# Substitutions in a nanobody directed at receptor-type tyrosine-protein phosphatase beta

The target was a fibronectin type-III domain of human receptor-type tyrosine-protein phosphatase beta.

Target sequence: APSPPSLMSFADIANTSLAITWKGPPDWTDYNDFELQWLPRDALTVFNPYNNRKSEGRIVYGLRPGRSYQFNVKTVSGDSWKTYSKPIFGSVRTKPD

Starting nanobody, numbered sequentially rather than by an antibody scheme: EVQLVESGGRLVRTGGSLRLSCAASGSVSRIDVMGWFRQAPGKEREVVALIRLRSGRPWHADFVKGRFTISRDNAKNTVYLQMNSLKPEDTAVYYCAADYEEEDRTYWGQGTQVTVSS

The predicted pose of the binder on its target:
């Protein structure tokens, strides 16, 4: 399994959106993507502003105001037969309305 | 795979209205969220509005609140963007987008040009 990401951080925290970043695994890791999940599952979309699967961040839209969310990120390796790292976790609260 | 076909883009005057449509076909049963992004020349693509098809829960970017309204017609696998009080800065190519349940990938249409003149 690939090495997990690290150093999850949150920025641009608004009432219904936020940016999430992390540090990718070491350079020698054979990986091609990250998988981002969240609870509760309020988000409507997760946008990659750099249009690159290996980019170390996403913008999350469609969250609810004033609500706590737990995010996790895994490193993804492979194409047809995907393998996943263990997740890293982080929590954040959106701004109220 | 899903196919997304936008229509309705055209030239309108400032203050005018326009309705965009996006019809989804192909693998439509697993579509979770649809919506609209836009991209003006020399700018990055930006989200405009989103809707969760099952619940109808909409979301609108702050820069369009009160002016644009997203809606859906699940019987036709179609989403709409009603655009009122149009401004020159709304000029862009508008792209339909779809996200499948539990995927981190967005599927895109070809885009429809909206031009707002003075």
């Amino acid at each position: 399994a690939p090495s997990p990401p690290s150093l999850m951080s949150f920025a641009d925290i608004a009432n219904t959106s936020l940016a999430i970043t992390w540090k990718g695994p070491p350079d020698w890791t054979d990986y091609n993507d990250f998988e981002l999940q969240w609870l509760p599952r309020d988000a409507l979309t997760v946008f990659n502003p750099y249009n690159n699967r290996k980019s170390e961040g996403r913008i999350v839209y469609g969250l609810r105001p004033g609500r706590s969310y737990q995010f996790n990120v895994k490193t993804v390796s492979g194409d047809s037969w995907k393998t996943y790292s263990k997740p890293i976790f982080g929590s954040v609260r959106t701004k109220p309305d | 795979e899903v196919q997304l076909v936008e229509s309705g883009g055209r030239l309108v005057r400032t203050g005018g209205s326009l309705r965009l449509s996006c019809a989804a076909s192909g693998s439509v049963s697993r579509i979770d969220v649809m919506g609209w992004f836009r991209q003006a020349p020399g700018k990055e693509r930006e989200v405009v509005a989103l809707i969760r098809l099952r619940s109808g829960r909409p979301w609108h970017a702050d820069f369009v609140k009160g002016r644009f309204t997203i809606s859906r017609d699940n019987a036709k696998n179609t989403v709409y963007l009603q655009m009122n009080s149009l401004k020159p800065e709304d000029t862009a190519v508008y792209y339909c987008a779809a996200d499948y349940e539990e995927e981190d990938r967005t599927y895109w249409g070809q885009g429809t040009q909206v031009t707002v003149s003075s």

All structures and binding outcomes described here were computed, and none was measured experimentally.

## R57K

In a word, the predicted effect of R57K on binding was severe: it fell far below that of the starting design, the initial reference. In CDR2, R57 had hydrogen-bonded to the backbone of target D42 and G62 and rested against target L44 and R64. The mutant could not be placed reliably on the target. Lysine kept the positive charge, so what mattered was probably the reach and multiple hydrogen-bond donors of arginine's guanidinium group.

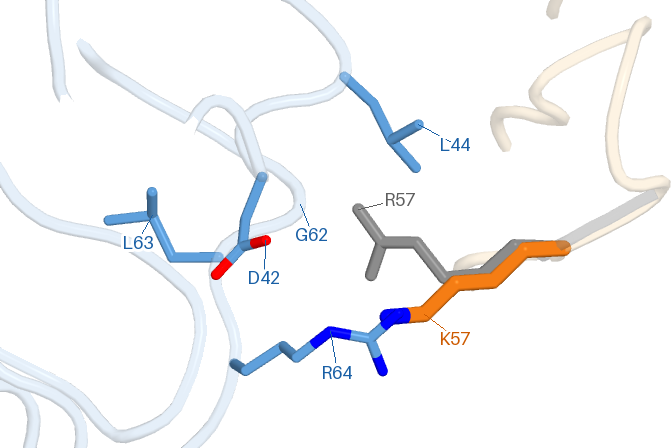
R57K laid onto the earlier pose, with the old side chain gray, the new one orange, and target D42, L44, G62 and R64 blue. Only one of the repeated predictions is pictured each time, with dashes for its possible hydrogen bonds; the text goes by what most predictions agree on, which may be fewer bonds.

## W59N

The predicted outcome of W59N was a gain in binding. This CDR2 tryptophan had hydrogen-bonded to target T16 and lain against target L44, Y61 and G62. Asparagine retained the hydrogen bond and the G62 contact, suggesting that the large ring was dispensable, although the contacts did not explain the gain itself. The mutant became the reference.

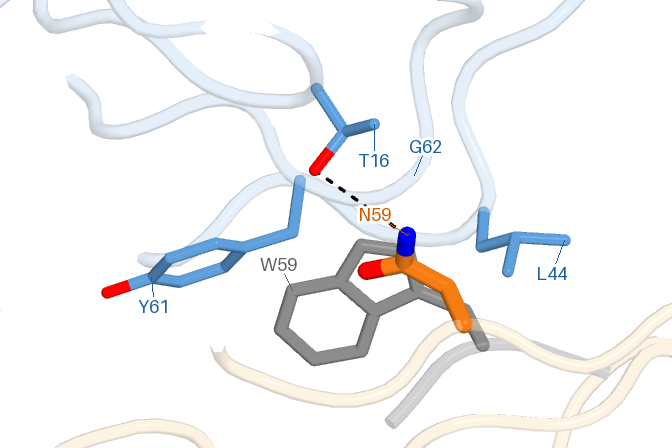
W59N beside target T16, L44, Y61 and G62.

## D104E

With D104E, modelled affinity was roughly maintained, and the reference was unchanged. Both acids at this CDR3 position lay near the similarly charged D33 of the target, so the extra methylene apparently changed little.

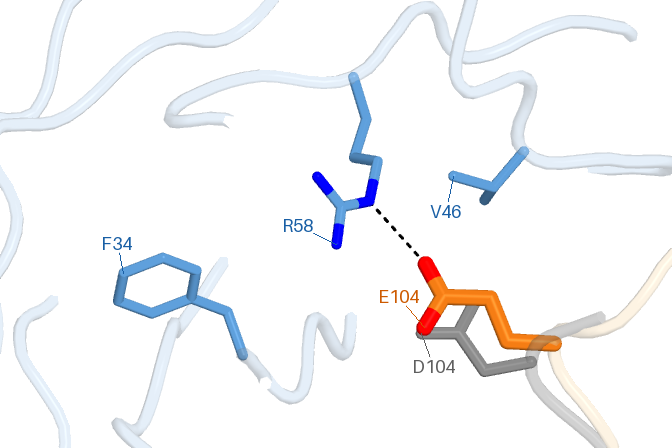
D104E with target F34, V46 and R58.

## R52N

As a variant of the reference, R52N was predicted to be a far weaker binder. R52, in CDR2, had donated a hydrogen bond to the backbone of target A43 and leaned on target L44. The mutant had no dependable binding mode, perhaps because asparagine was too short to reach that backbone in this arrangement.

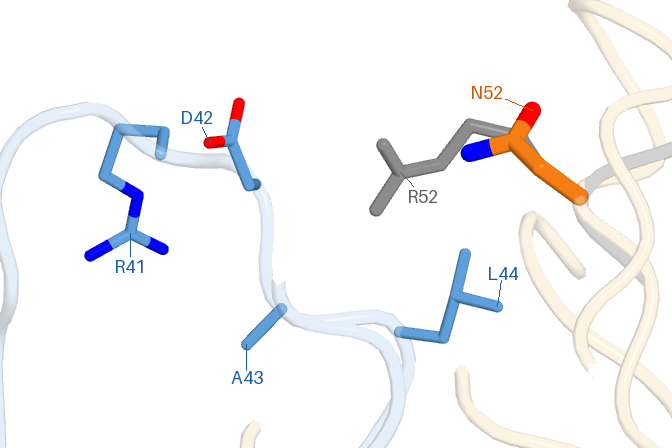
R52N laid onto the earlier pose, with target R41, D42, A43 and L44.

## V33M

After V33M, the computed affinity was much lower. The CDR1 valine had touched target L44, whereas methionine left the complex uncertain. A longer, more flexible side chain may have fitted poorly where a compact one had sat.

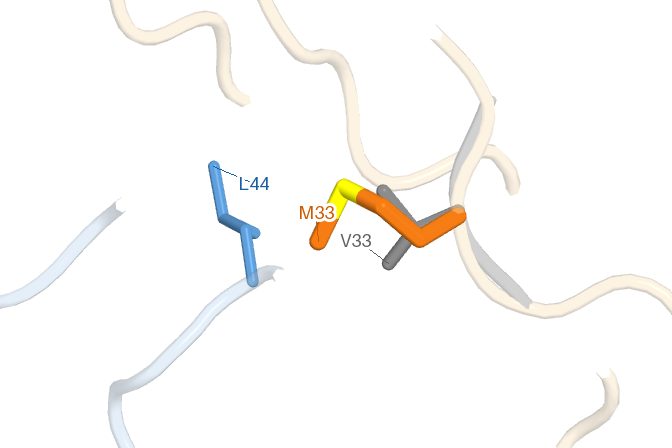
V33M superimposed on the earlier pose, beside target L44.

## L50I

Introduced into the reference, L50I greatly impaired predicted binding. L50 of CDR2 had nestled against target L44 and T45, and the mutant yielded no trustworthy pose. Because the two side chains are isomers, the loss pointed to shape: branching nearer the backbone probably disturbed the fit.

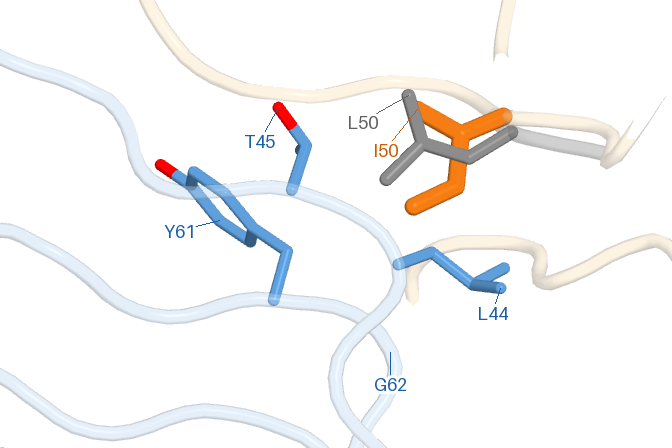
L50I among target L44, T45, Y61 and G62.

## D99W

Put briefly, the prediction for D99W was far worse. The hydrogen bond from CDR3 D99 to target T45 gave way to tryptophan contacts with target T45 and V46, including a hydrogen bond to the V46 backbone. Binder V33 and L50 gained contacts with target T45 and Y61, respectively, and binder E101 formed a salt bridge with target R41, while binder R57 left target R64. These mostly added contacts did not explain the loss, though accommodating the bulky ring may have been costly.

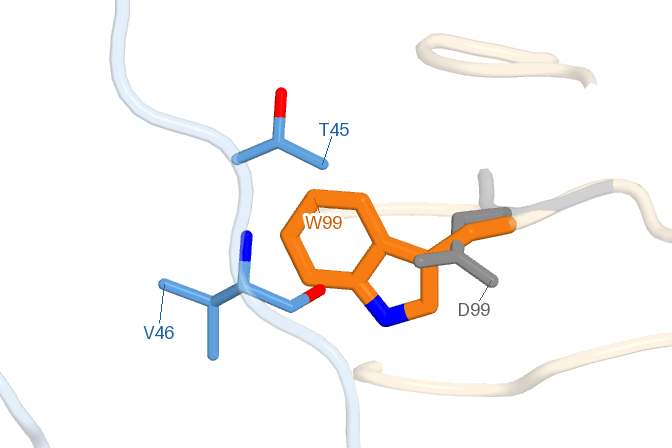
D99W with target T45 and V46, the old binder laid onto the new pose.

## D104I

The outcome of D104I was a predicted loss of binding. Isoleucine removed the negative charge near target D33 but found no lasting contact of its own. Since glutamate had been tolerated, an acidic or at least polar residue seemed to be worth more here than relief from that repulsion.

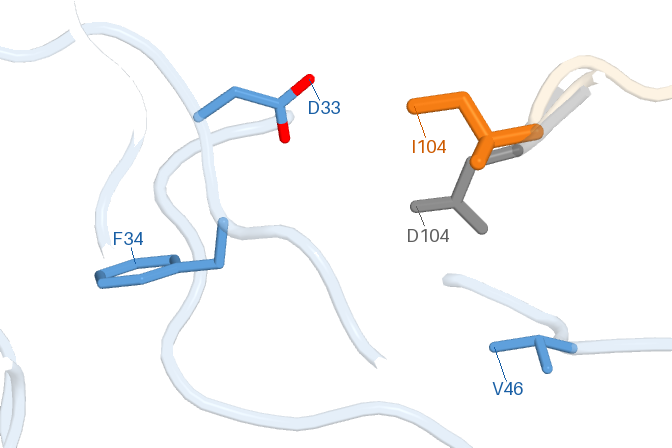
D104I with target D33, F34 and V46.

## D99E

For D99E, modelled affinity worsened sharply. Binder D99 had hydrogen-bonded to target T45, but the glutamate mutant could not be positioned with confidence. Keeping the charge was insufficient, and the longer side chain may have pushed the carboxylate into an unsuitable spot along the target strand.

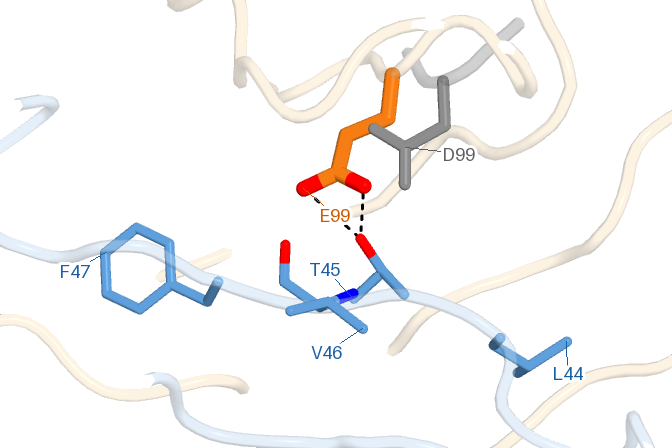
D99E beside target L44, T45, V46 and F47.

## R52L

Relative to the reference, R52L was expected to bind far more weakly. Leucine might have replaced arginine's nonpolar contact with target L44, but its side chain could not hydrogen-bond to the backbone of target A43. No convincing complex emerged, consistent with a need for a hydrogen-bond donor here.

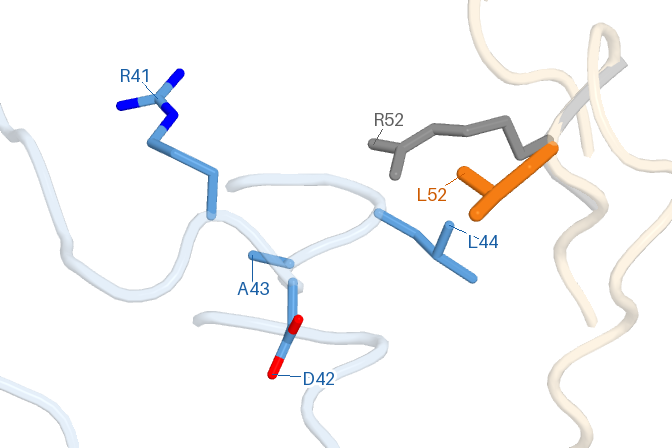
R52L laid onto the earlier pose, with target R41, D42, A43 and L44.

## R57T

After R57T, predicted affinity was far lower, and the binder's placement became uncertain. Threonine was probably too short to bridge the backbone of target D42 and G62 as arginine had. Neither a small polar residue nor the earlier lysine could stand in for it.

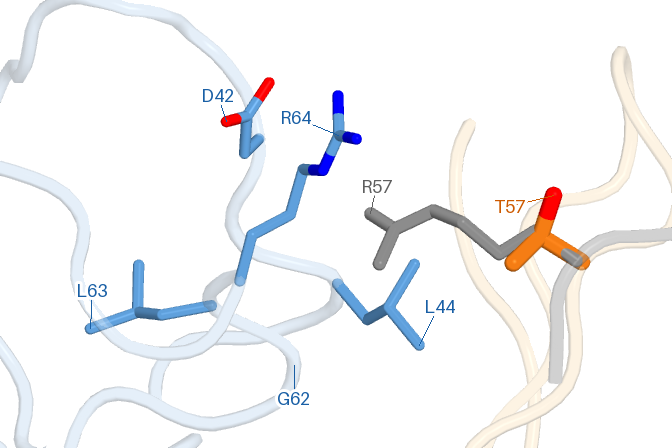
R57T with target D42, L44, G62 and R64.

## P58T

Swapped into the reference, P58T strengthened predicted binding. Proline and threonine alike only grazed target L44, so direct contacts offered no explanation. Removing the proline ring may have let CDR2 position the neighbouring binder residues R57 and N59 more favourably. The new reference carried W59N and P58T.

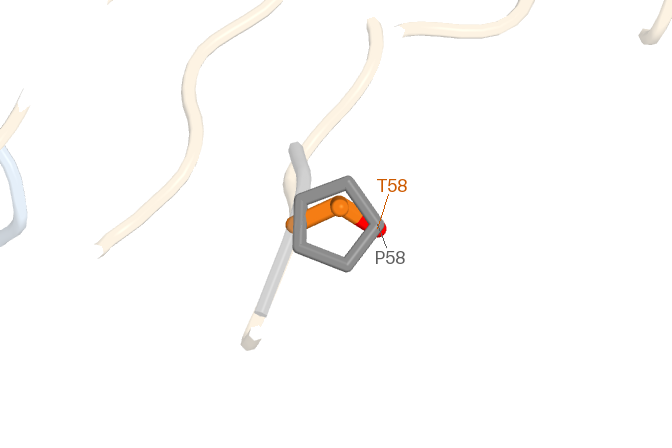
P58T, with no target residue near enough to be drawn.

## N59H

In a word, the prediction for N59H was worse. Histidine preserved the hydrogen bond to target T16 and the contact with target G62, and also reached target Y61, which lost its contact with binder F37. That exchange may have been unfavourable, and asparagine was retained.

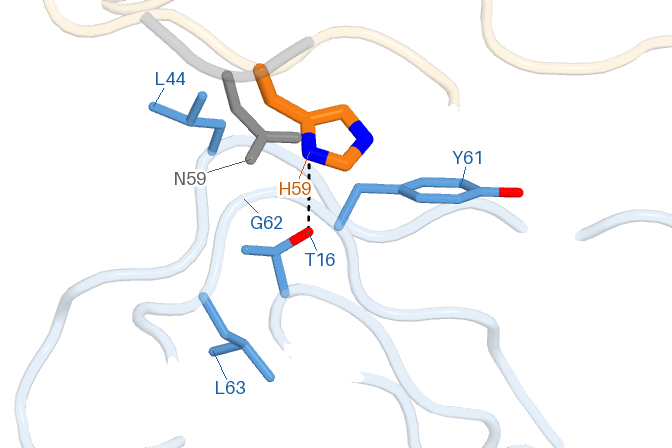
N59H among target T16, L44, Y61 and G62.

## D99I

The computed outcome of D99I was a gain in binding. Isoleucine gave up the hydrogen bond to target T45 and only brushed target T45, V46 and F47, but the pose shifted. Binder E101 now hydrogen-bonded to target T45, binder R52 bonded to the backbone of target L44, and binder V33 moved from target L44 to T45. Contacts of binder F37 with target Y61 and of binder L50 with target T45 were lost.

A compact, uncharged residue may have permitted a better seating that neither glutamate nor tryptophan allowed. D99I joined W59N and P58T in the reference.

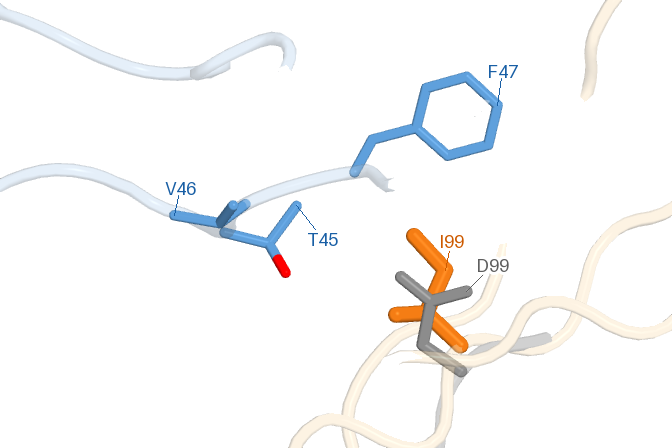
D99I with target T45, V46 and F47, the old binder laid onto the new pose.

## E101A

With E101A, predicted affinity worsened greatly. Alanine at this CDR3 position lost the hydrogen bond to target T45 and made no persistent contact. Binder V33 also left T45, the backbone hydrogen bond from binder E102 to target R53 disappeared, and binder D104 moved away from target D33, while binder R52 gained contact with target L44. The glutamate therefore appeared to anchor CDR3 in the shifted pose.

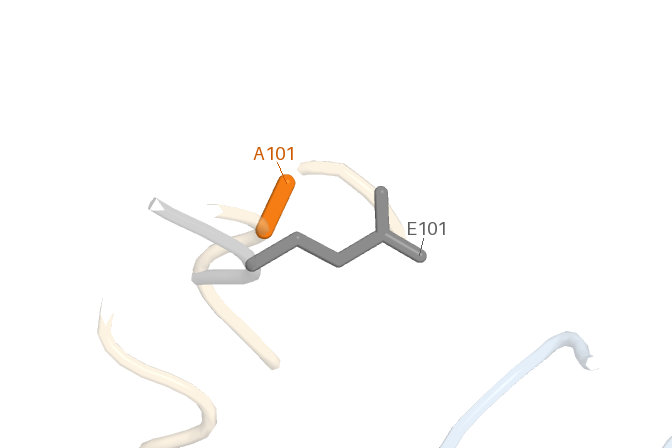
E101A, the old binder laid onto the new pose, with no target residue close enough to be drawn.

## R57Y

As a variant of the reference, R57Y was a much weaker binder in the predictions. Tyrosine stayed against target L44, which binder V33 now also touched, but the hydrogen bonds to the backbone of target D42 and G62 were gone. Together with the lysine and threonine mutants, this suggested that those bonds were arginine's main contribution.

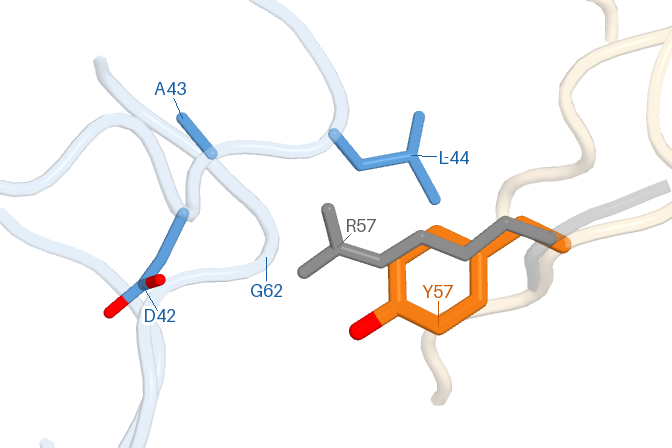
R57Y with target D42, A43, L44 and G62.

## N59W

After the reversion N59W, modelled affinity was about the same, and the reference kept asparagine. In this background, N59 touched target G62 but no longer hydrogen-bonded to target T16. Tryptophan restored that bond and added contact with target Y61, without evident benefit. The earlier advantage of asparagine thus seemed to depend on the surrounding sequence and pose.

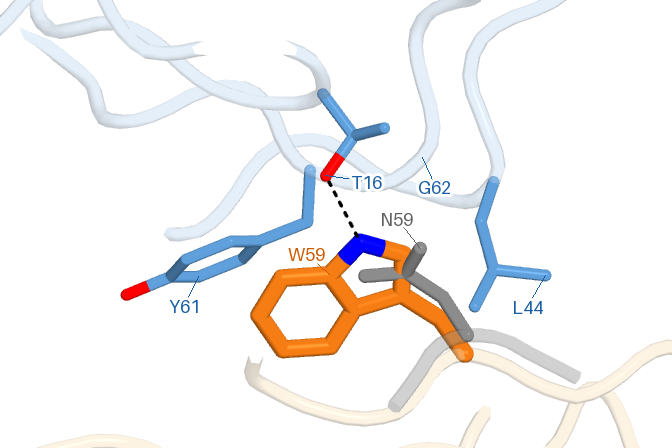
N59W beside target T16, L44, Y61 and G62.

## R52N alongside P58T and D99I

Placed in the current reference, R52N left predicted binding essentially unaltered and was not carried forward. Like arginine, asparagine hydrogen-bonded to the backbone of target L44, and it also rested against that residue. Binder V33 gained contact with L44 as binder R57 lost it. The same substitution had been very damaging when the partner was target A43, so the shifted pose had probably brought an acceptor within reach of a shorter donor.

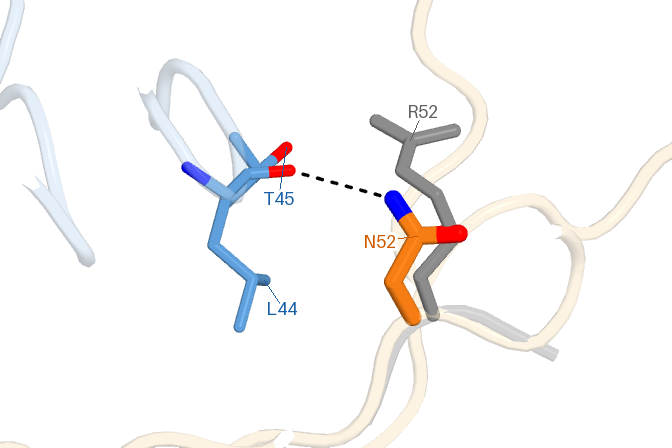
R52N with target L44 and T45.

## The resulting design and the target's preferences

The best design carried P58T, W59N and D99I. It had a confidently modelled interface and was predicted to bind far better than the starting nanobody.

Final sequence: EVQLVESGGRLVRTGGSLRLSCAASGSVSRIDVMGWFRQAPGKEREVVALIRLRSGRTNHADFVKGRFTISRDNAKNTVYLQMNSLKPEDTAVYYCAAIYEEEDRTYWGQGTQVTVSS

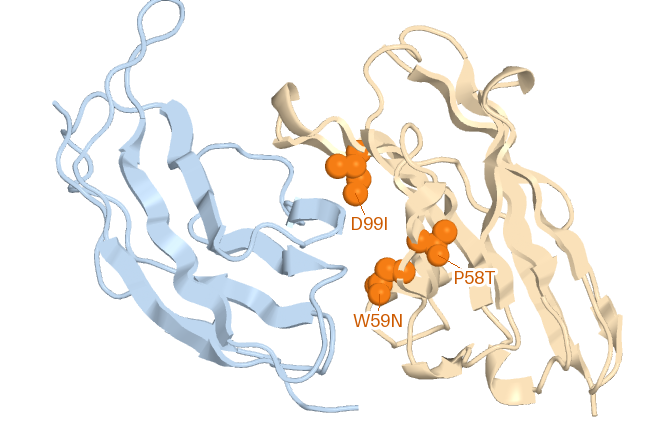
The whole final complex, with the target pale blue, the binder pale orange, and the side chains changed by P58T, W59N and D99I as orange spheres.

The predictions favoured a binder that covered the target's strand residues L44, T45, F47 and Y61 with largely nonpolar side chains. Binder V33 met target T45, binder L50 lay against target L44 and Y61, and framework V47 also met Y61. Binder F37, T106 and W108 gathered around target F47. Of these binder positions, only 33 and 50 were varied, and they preferred valine to methionine and leucine to isoleucine.

Among the polar contacts, the predictions most clearly favoured arginine at binder position 57, for the backbone of target D42 and G62, and glutamate at 101, for target T45. Position 52 appeared to need a hydrogen-bond donor whose reach suited the pose. An acid was preferred at 104, where the final aspartate formed a salt bridge with target R58 and a hydrogen bond with target N48, despite lying near target D33. Further hydrogen bonds, from binder D62, E102 and T106 to target N15, R53 and N51 respectively, were not probed.

Isoleucine at binder position 99 and threonine at 58 were favoured although they hardly met the target, while 59 ultimately accepted asparagine or tryptophan. The predictions argued against replacing R57, truncating E101, placing glutamate or tryptophan at 99 or histidine at 59, and making 52 or 104 aliphatic. Neither chemical similarity nor added contacts ensured a better prediction, and preferences seen in one pose did not always hold in the next.